The binder covers a patch of β-strands, their neighbouring loops and an acidic helical edge on its target, Immunity protein 51 of a polymorphic toxin system from Actinomycetes. It is a 63-residue minibinder that meets this surface mainly through its third helix and first strand. All structures and binding effects here are computed predictions, and none is measured.

Target sequence: MTDPSYKVGGVTDRSTYAPFVFFEYDHRPGTYCLMLSDDCMADTAPVFKECDREGDGGGWNGVARSSLESRSPDLAPLITLESEPNMFVALSEDPFALQTLARYLQEAFQTPPILRALINTASPAWFA

Starting binder, our first lead: PRLVARFGDDVFVASAEELRALDRGEPSEDLARRVREFGEKQGDLKLLIRKLRAIYRDYARTR

Folding the sequences together gives this model.
Amino acid sequence: MTDPSYKVGGVTDRSTYAPFVFFEYDHRPGTYCLMLSDDCMADTAPVFKECDREGDGGGWNGVARSSLESRSPDLAPLITLESEPNMFVALSEDPFALQTLARYLQEAFQTPPILRALINTASPAWFA
Amino acid sequence: PRLVARFGDDVFVASAEELRALDRGEPSEDLARRVREFGEKQGDLKLLIRKLRAIYRDYARTR
């Protein structure tokens, strides 16, 4: 534990990117996690279904890739998706990259037309 | 092996074996009680459980 930069690593941020949660892994310092759990996914499941997709962790993988490729493609290689059906998980050693993704995904979560566009322009392979 | 989840100044500690059981939906009675007590103290039991599952899954994947 040291000085100013420790705050980023030591705090679970459940409010800035709500409903997404952002935190540094305590068991693996230097790696950051952006997470959405299945109880929050119900809110957007109808939009995914309109687009013939599942609104689960795999669905949000597709949206995450779509948003990065369209808005900040240089960040995509910095982010690893480790989602399960019941939990969207994006990891990065670059907190800026992950926080940028968090803002994109929060916007999509709150704005059905944006979410639909991201789903519909995504490569089908990104949803697996 | 002990895994740690930090919430501000408070720390939740459990073994990898305990967290594997939690991730499978089969936590021991003792773990379940400790999780409930800590989560209620922090005001967000659901987040604690999700964070612990994410930590365990990351641990298991990288080991």
């Amino acid at each position: 534990m040291t000085d100013p930069s420790y705050k980023v690593g030591g705090v679970t941020d459940r409010s800035t990117y709500a409903p997404f949660v952002f935190f540094e892994y305590d068991h693996r310092p230097g790696t950051y996690c952006l997470m959405l759990s299945d109880d929050c996914m119900a809110d957007t499941a109808p939009v995914f279904k309109e687009c013939d997709r599942e609104g689960d962790g795999g669905g949000w993988n597709g949206v995450a890739r779509s948003s990065l490729e369209s808005r900040s493609p240089d960040l995509a290689p910095l982010i690893t998706l480790e989602s399960e059906p019941n939990m969207f998980v994006a990891l990065s050693e670059d907190p800026f990259a992950l926080q940028t993704l968090a803002r994109y995904l929060q916007e999509a979560f709150q704005t059905p037309p944006i979410l639909r566009a991201l789903i519909n322009t995504a490569s089908p392979a990104w949803f697996a | 092996p002990r895994l740690v989840a930090r919430f501000g100044d408070d720390v939740f500690v459990a073994s990898a074996e305990e967290l594997r059981a939690l991730d499978r939906g089969e936590p021991s009675e003792d773990l379940a009680r400790r999780v409930r007590e800590f989560g209620e103290k922090q005001g967000d039991l659901k987040l604690l459980i999700r964070k612990l599952r994410a930590i365990y899954r990351d641990y298991a994947r990288t080991r």

## Trial 1: Leu47 and Asp58

Is it true that p.Leu47Ile with p.Asp58Gly leaves binding unaffected? No, predicted binding drops sharply. In the current lead, Leu47 rests against target Arg14 and Val21, while Asp58 touches target Tyr25, hydrogen-bonds to His27 and forms a salt bridge with Arg28. The variant has no reliable pose. Glycine removes the carboxylate and may loosen the helix, but either swap could contribute.

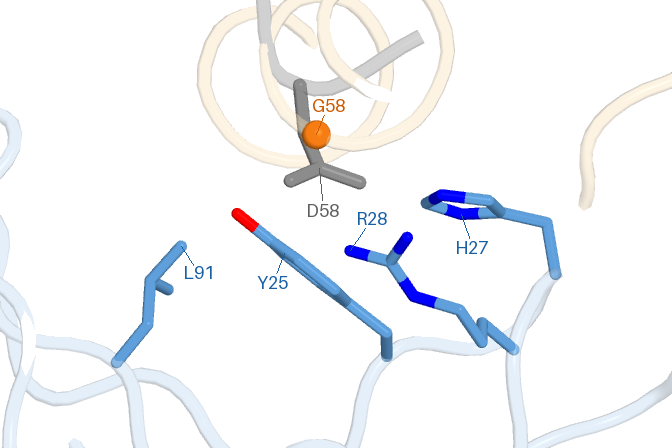
The p.Asp58Gly swap near target Tyr25, His27 and Arg28, with the old side chain gray, the new residue orange and the target blue. These views use one predicted model apiece and draw its polar contacts as dashes; some don't hold up in repeat predictions, and the text doesn't count them.

## Trial 2: Leu47 and Asp58 again

Should we expect p.Leu47Glu with p.Asp58Tyr to leave binding intact, or change it? The prediction is a large change for the worse, again without a dependable pose. Glutamate would bring charge beside target Val21, and tyrosine cannot form a salt bridge with target Arg28, so both swaps are suspect.

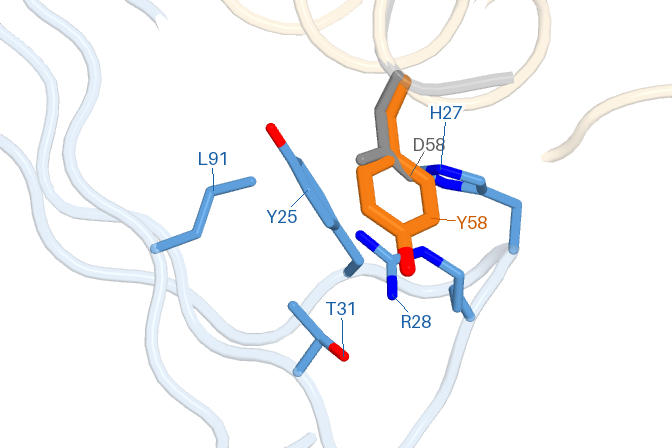
The p.Asp58Tyr swap, overlaid on the earlier pose, near target Tyr25, His27 and Arg28.

## Trial 3: Lys46

Where does p.Lys46Glu land relative to the current lead? On par in predicted binding, so lysine stays. Its salt bridge with target Asp39 gives way to two neighbouring negative charges, while binder Arg6 gains packing against target Asp26. The lost bridge apparently matters little.

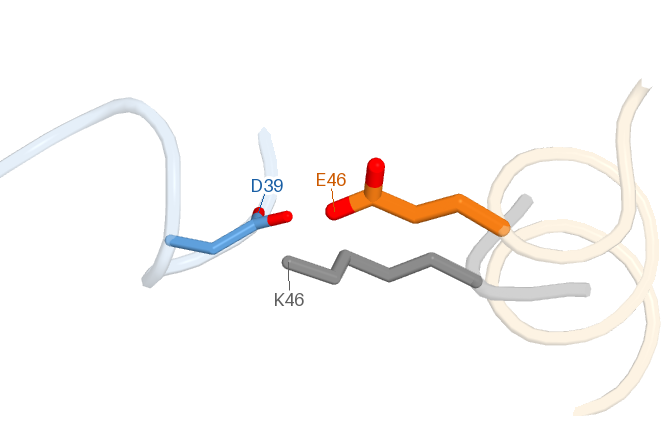
The p.Lys46Glu swap beside target Asp39.

## Trial 4: Val4 and Gly43

Is p.Val4Tyr with p.Gly43Gln harmful or helpful to the complex? Neither: the pair is modelled as roughly neutral and is not kept. Binder Val4 grazes target Asp26 and His27, and tyrosine only brushes Asp26. Glutamine loses glycine's faint contact with target Arg14, so little changes at the interface.

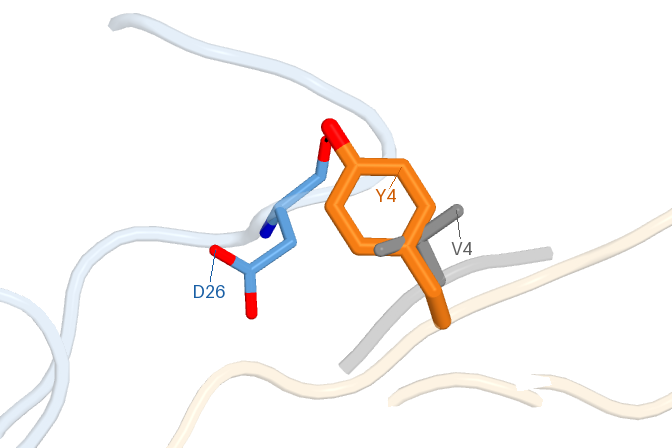
The p.Val4Tyr swap beside target Asp26.

## Trial 5: Asp58

Does p.Asp58His raise binding? No, it lowers predicted binding and leaves the pose uncertain. Histidine is bulkier than aspartate and lacks its negative charge, which suggests that the pairing with target His27 and Arg28 matters.

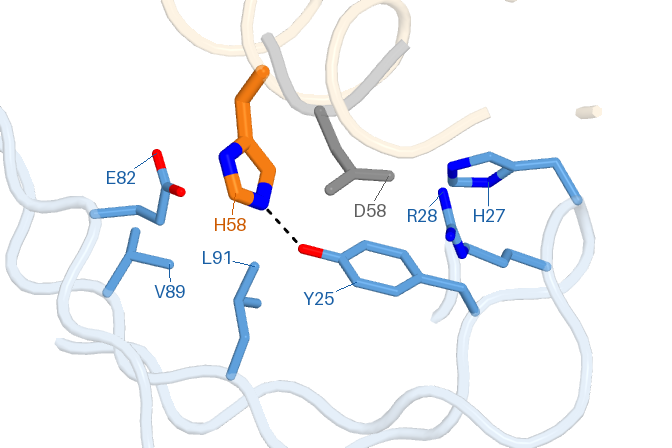
The p.Asp58His swap among target Tyr25, His27, Arg28 and Glu82.

## Trial 6: Gly43 and Tyr59

Is it true that binding is indifferent to p.Gly43Gln with p.Tyr59Thr? No, computed binding falls, and no trustworthy pose emerges. Gln43 is tolerated in trial 4, which points toward threonine, a poor helix former. Binder Tyr59 only skims target His27, so the contacts do not explain the loss.

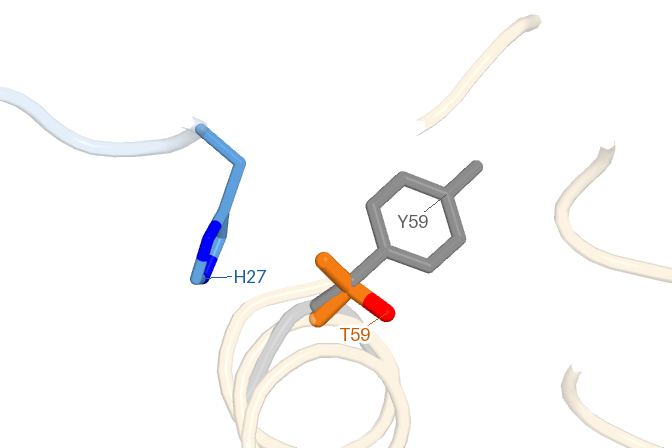
The p.Tyr59Thr swap beside target His27.

## Trial 7: Asp44 and Asp58

Should p.Asp44Asn with p.Asp58His preserve binding or change it? It is predicted to change for the worse, with the pose unresolved. The swaps remove the charges that pair with target Arg14 and Arg28, respectively. Since His58 is unfavourable alone, we learn little about Asn44.

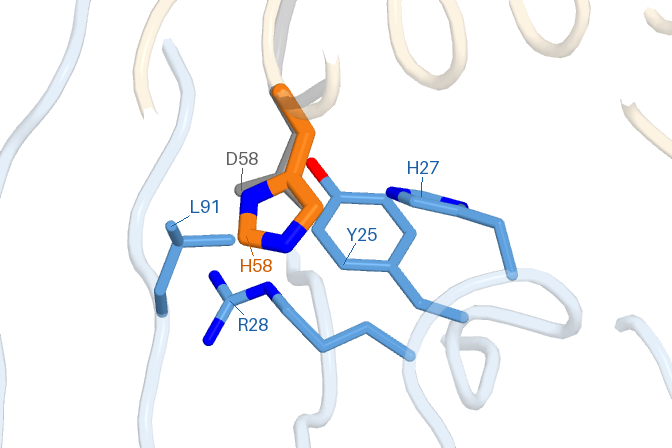
The p.Asp58His swap, overlaid on the earlier pose, near target Tyr25, His27 and Arg28.

## Trial 8: Val4

Where does p.Val4Ser stand against the current lead? Above it in predicted binding, so it takes over. Valine's glancing contact becomes a hydrogen bond to target Asp26, plausibly because a small hydroxyl fits where tyrosine's long side chain cannot place one. Along the strand, binder Arg6 gains a backbone-to-backbone hydrogen bond with target Thr12, and binder Phe7 settles against that threonine.

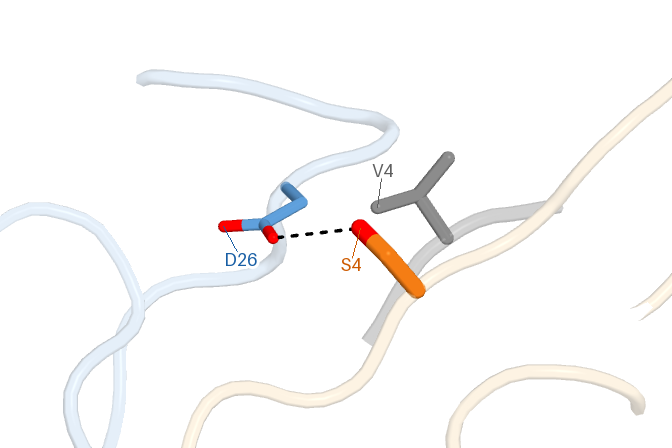
The p.Val4Ser swap beside target Asp26.

## Trial 9: Arg6

Does p.Arg6Pro harm or help the complex? It is predicted to do severe harm. Proline touches target Gly10, Val11 and Asp26, but loses the salt bridge to Asp26 and the backbone-to-backbone bond with Thr12. Lacking both charge and an amide hydrogen, it seems ill suited to this strand.

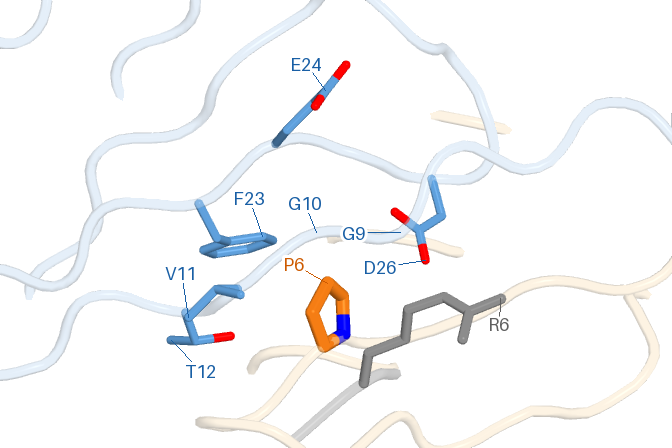
The p.Arg6Pro swap near target Gly10, Val11, Thr12 and Asp26.

## Trial 10: Lys51 and Arg63

Does p.Lys51Trp with p.Arg63Gln raise binding? In the prediction it does, and both swaps are kept. Lysine hydrogen-bonds to target Gly10 and Thr12 and touches Phe23. Tryptophan gives up those bonds to spread across Thr12, Arg14, Val21 and Phe23, a partly hydrophobic surface. Binder position 63 makes no lasting contact in either form, leaving tryptophan the likelier cause.

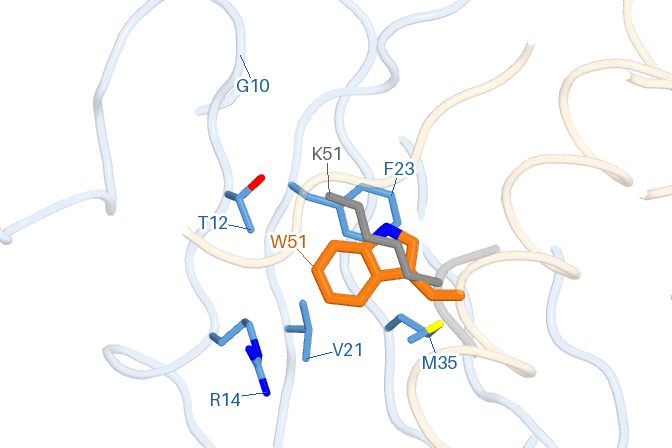
The p.Lys51Trp swap among target Thr12, Arg14, Val21 and Phe23.

## Trial 11: Leu3 and Arg50

Is it true that p.Leu3Phe with p.Arg50Pro makes no difference? No, modelled binding falls steeply. Either residue at binder position 3 leans on target His27. Arg50, however, contacts target Met35, Ser37 and Asn86 and pairs with Asp38, whereas proline keeps only Ser37. It probably strains the third helix too.

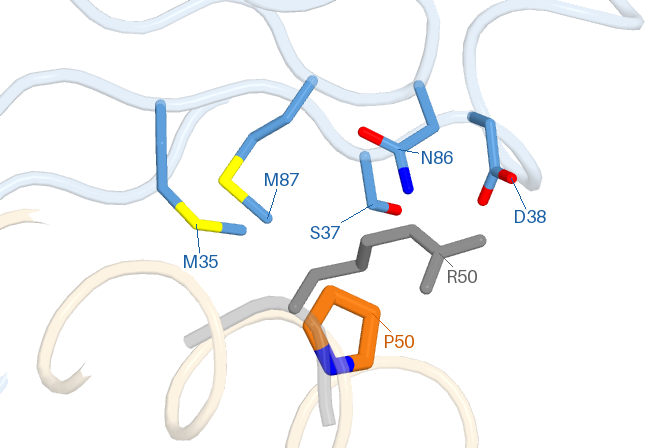
The p.Arg50Pro swap near target Met35, Ser37, Asp38 and Asn86.

## Trial 12: Trp51

Should we expect p.Trp51Lys to leave binding intact? No, predicted binding worsens, so tryptophan stays. Lysine recovers its hydrogen bonds but does not cover target Arg14 and Val21. Because binder Gln63 remains, this comparison ties the gain in trial 10 to position 51.

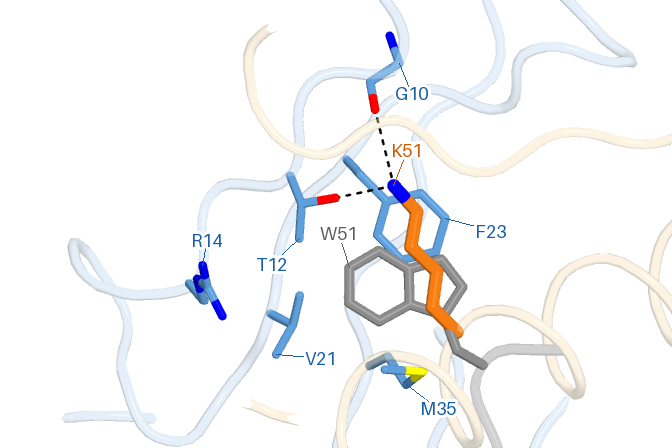
The p.Trp51Lys swap among target Gly10, Thr12, Val21 and Phe23.

## Trial 13: Phe7

Where does p.Phe7Gln land relative to the current lead? Below it in computed binding. Both side chains lie against target Arg14, but binder Trp51 loses contact with target Arg14 and Val21. The phenyl ring may help organize the packing around it.

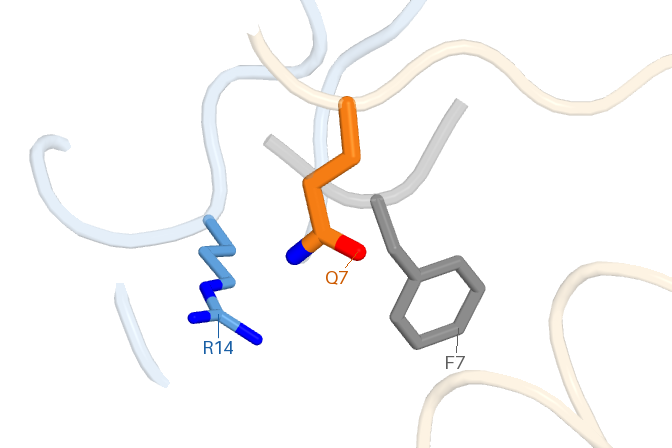
The p.Phe7Gln swap beside target Arg14.

## Trial 14: Leu47 and Arg50

Is p.Leu47His with p.Arg50Phe harmful or helpful? Very harmful, by prediction. Histidine still meets target Val21, though with a more polar side chain. Phenylalanine packs broadly, reaching target Met87, but forfeits the salt bridge with Asp38. Packing may be a poor substitute for that charge, although the two effects cannot be separated.

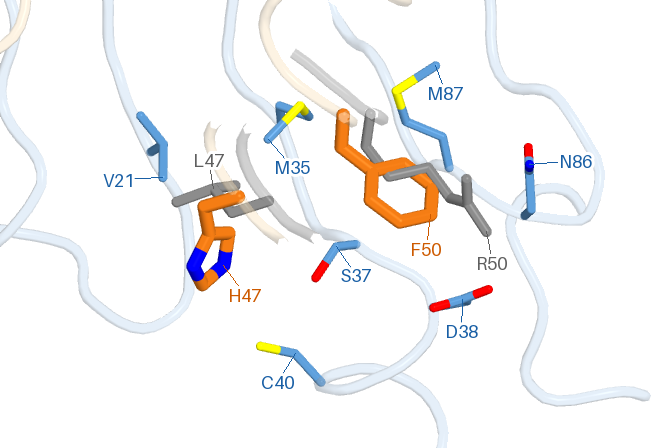
The p.Arg50Phe and p.Leu47His swaps near target Val21, Met35, Asp38 and Met87.

## Trial 15: Asp44 and Trp51

Does p.Asp44Asn with p.Trp51Met strengthen binding? It is predicted to, and this variant becomes the current lead. Binder Asp44 sits near target Asp39 in the tryptophan design, and neutral asparagine removes that like-charge pairing. Flexible methionine keeps contact with target Thr12 and Phe23 and reaches Met35, while binder Leu47 regains target Arg14. Either swap, or both, could supply the gain.

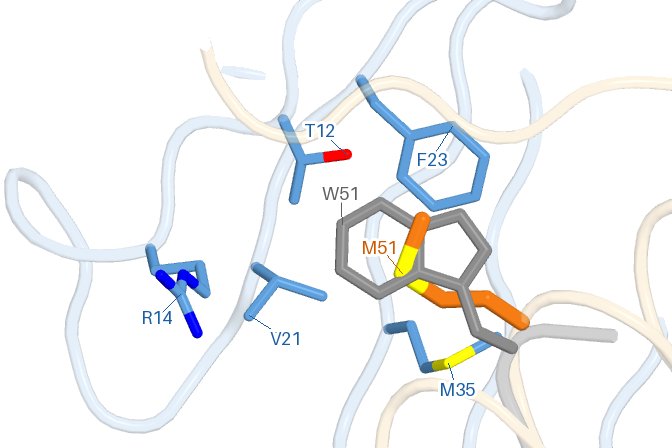
The p.Trp51Met swap among target Thr12, Phe23 and Met35.

## Trial 16: Leu3 and Thr62

Is it true that p.Leu3Thr with p.Thr62Glu leaves binding as it is? No, predicted binding drops. Threonine scarcely reaches target His27, which leucine covers. Binder Glu62 retains threonine's contact with target Arg28, but binder Arg61 loses packing against target Glu82 and sits near the like-charged Arg28. Both changes may carry a cost.

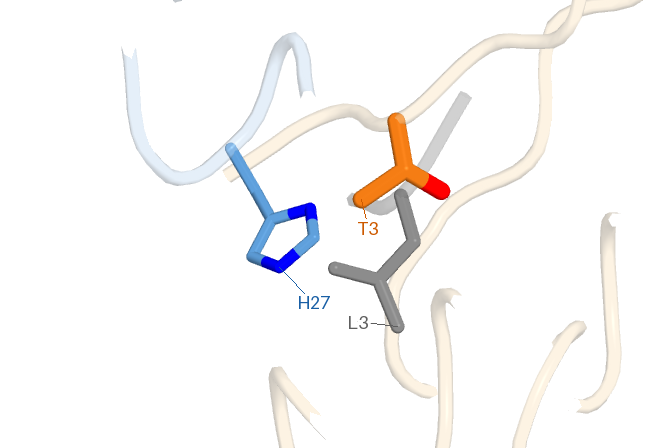
The p.Leu3Thr swap beside target His27.

## Trial 17: Arg6 and Gln42

Should p.Arg6Lys with p.Gln42Asp preserve binding or change it? Modelled binding changes for the worse, even though binder Asp42 trades a backbone hydrogen bond for a salt bridge with target Arg14. Lysine keeps the bridge to target Asp26 but loses arginine's hydrogen bond to Gly9 and its packing against Gly10 and Asp26. Charge alone may not be enough here.

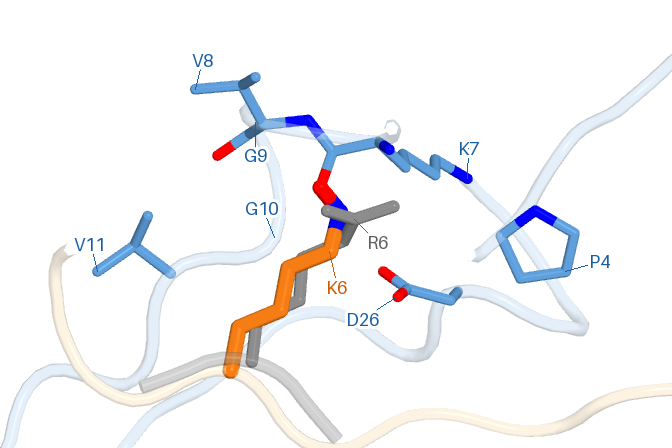
The p.Arg6Lys swap near target Gly9, Gly10 and Asp26.

## What this target wants

The best design comes from trial 15. It carries p.Val4Ser, p.Asp44Asn, p.Lys51Met and p.Arg63Gln, and its predicted binding is far better than the start's.

Final sequence: PRLSARFGDDVFVASAEELRALDRGEPSEDLARRVREFGEKQGNLKLLIRMLRAIYRDYARTQ

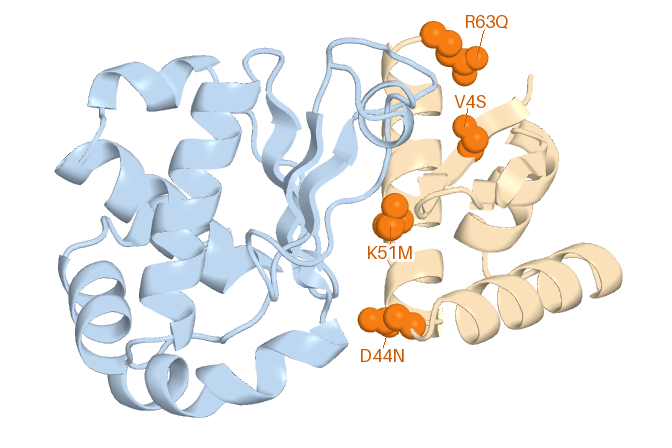
The final complex, with the target pale blue, the binder pale orange and side chains that differ from the start as orange spheres.

Along the binder's third helix, the predictions favor a hydrophobic centre flanked by matching charges. Leu47, Ile55 and a large nonpolar residue at position 51 cover the target surface around Val21, Phe23 and Tyr25. Binder Arg50 pairs with target Asp38, and binder Asp58 with target His27 and Arg28. Position 46 tolerates a charge reversal, and neutral Asn44 fares well alongside Met51.

On the first strand, they favor a small hydrogen-bond donor at position 4 for target Asp26, arginine at 6 for target Gly9, Thr12 and Asp26, and an aromatic ring at 7 against target Arg14. They argue against proline at binder position 6 and against replacing Asp58. With less certainty, since those swaps come in pairs, they also discourage replacing binder Leu3, Leu47, Arg50 or Tyr59.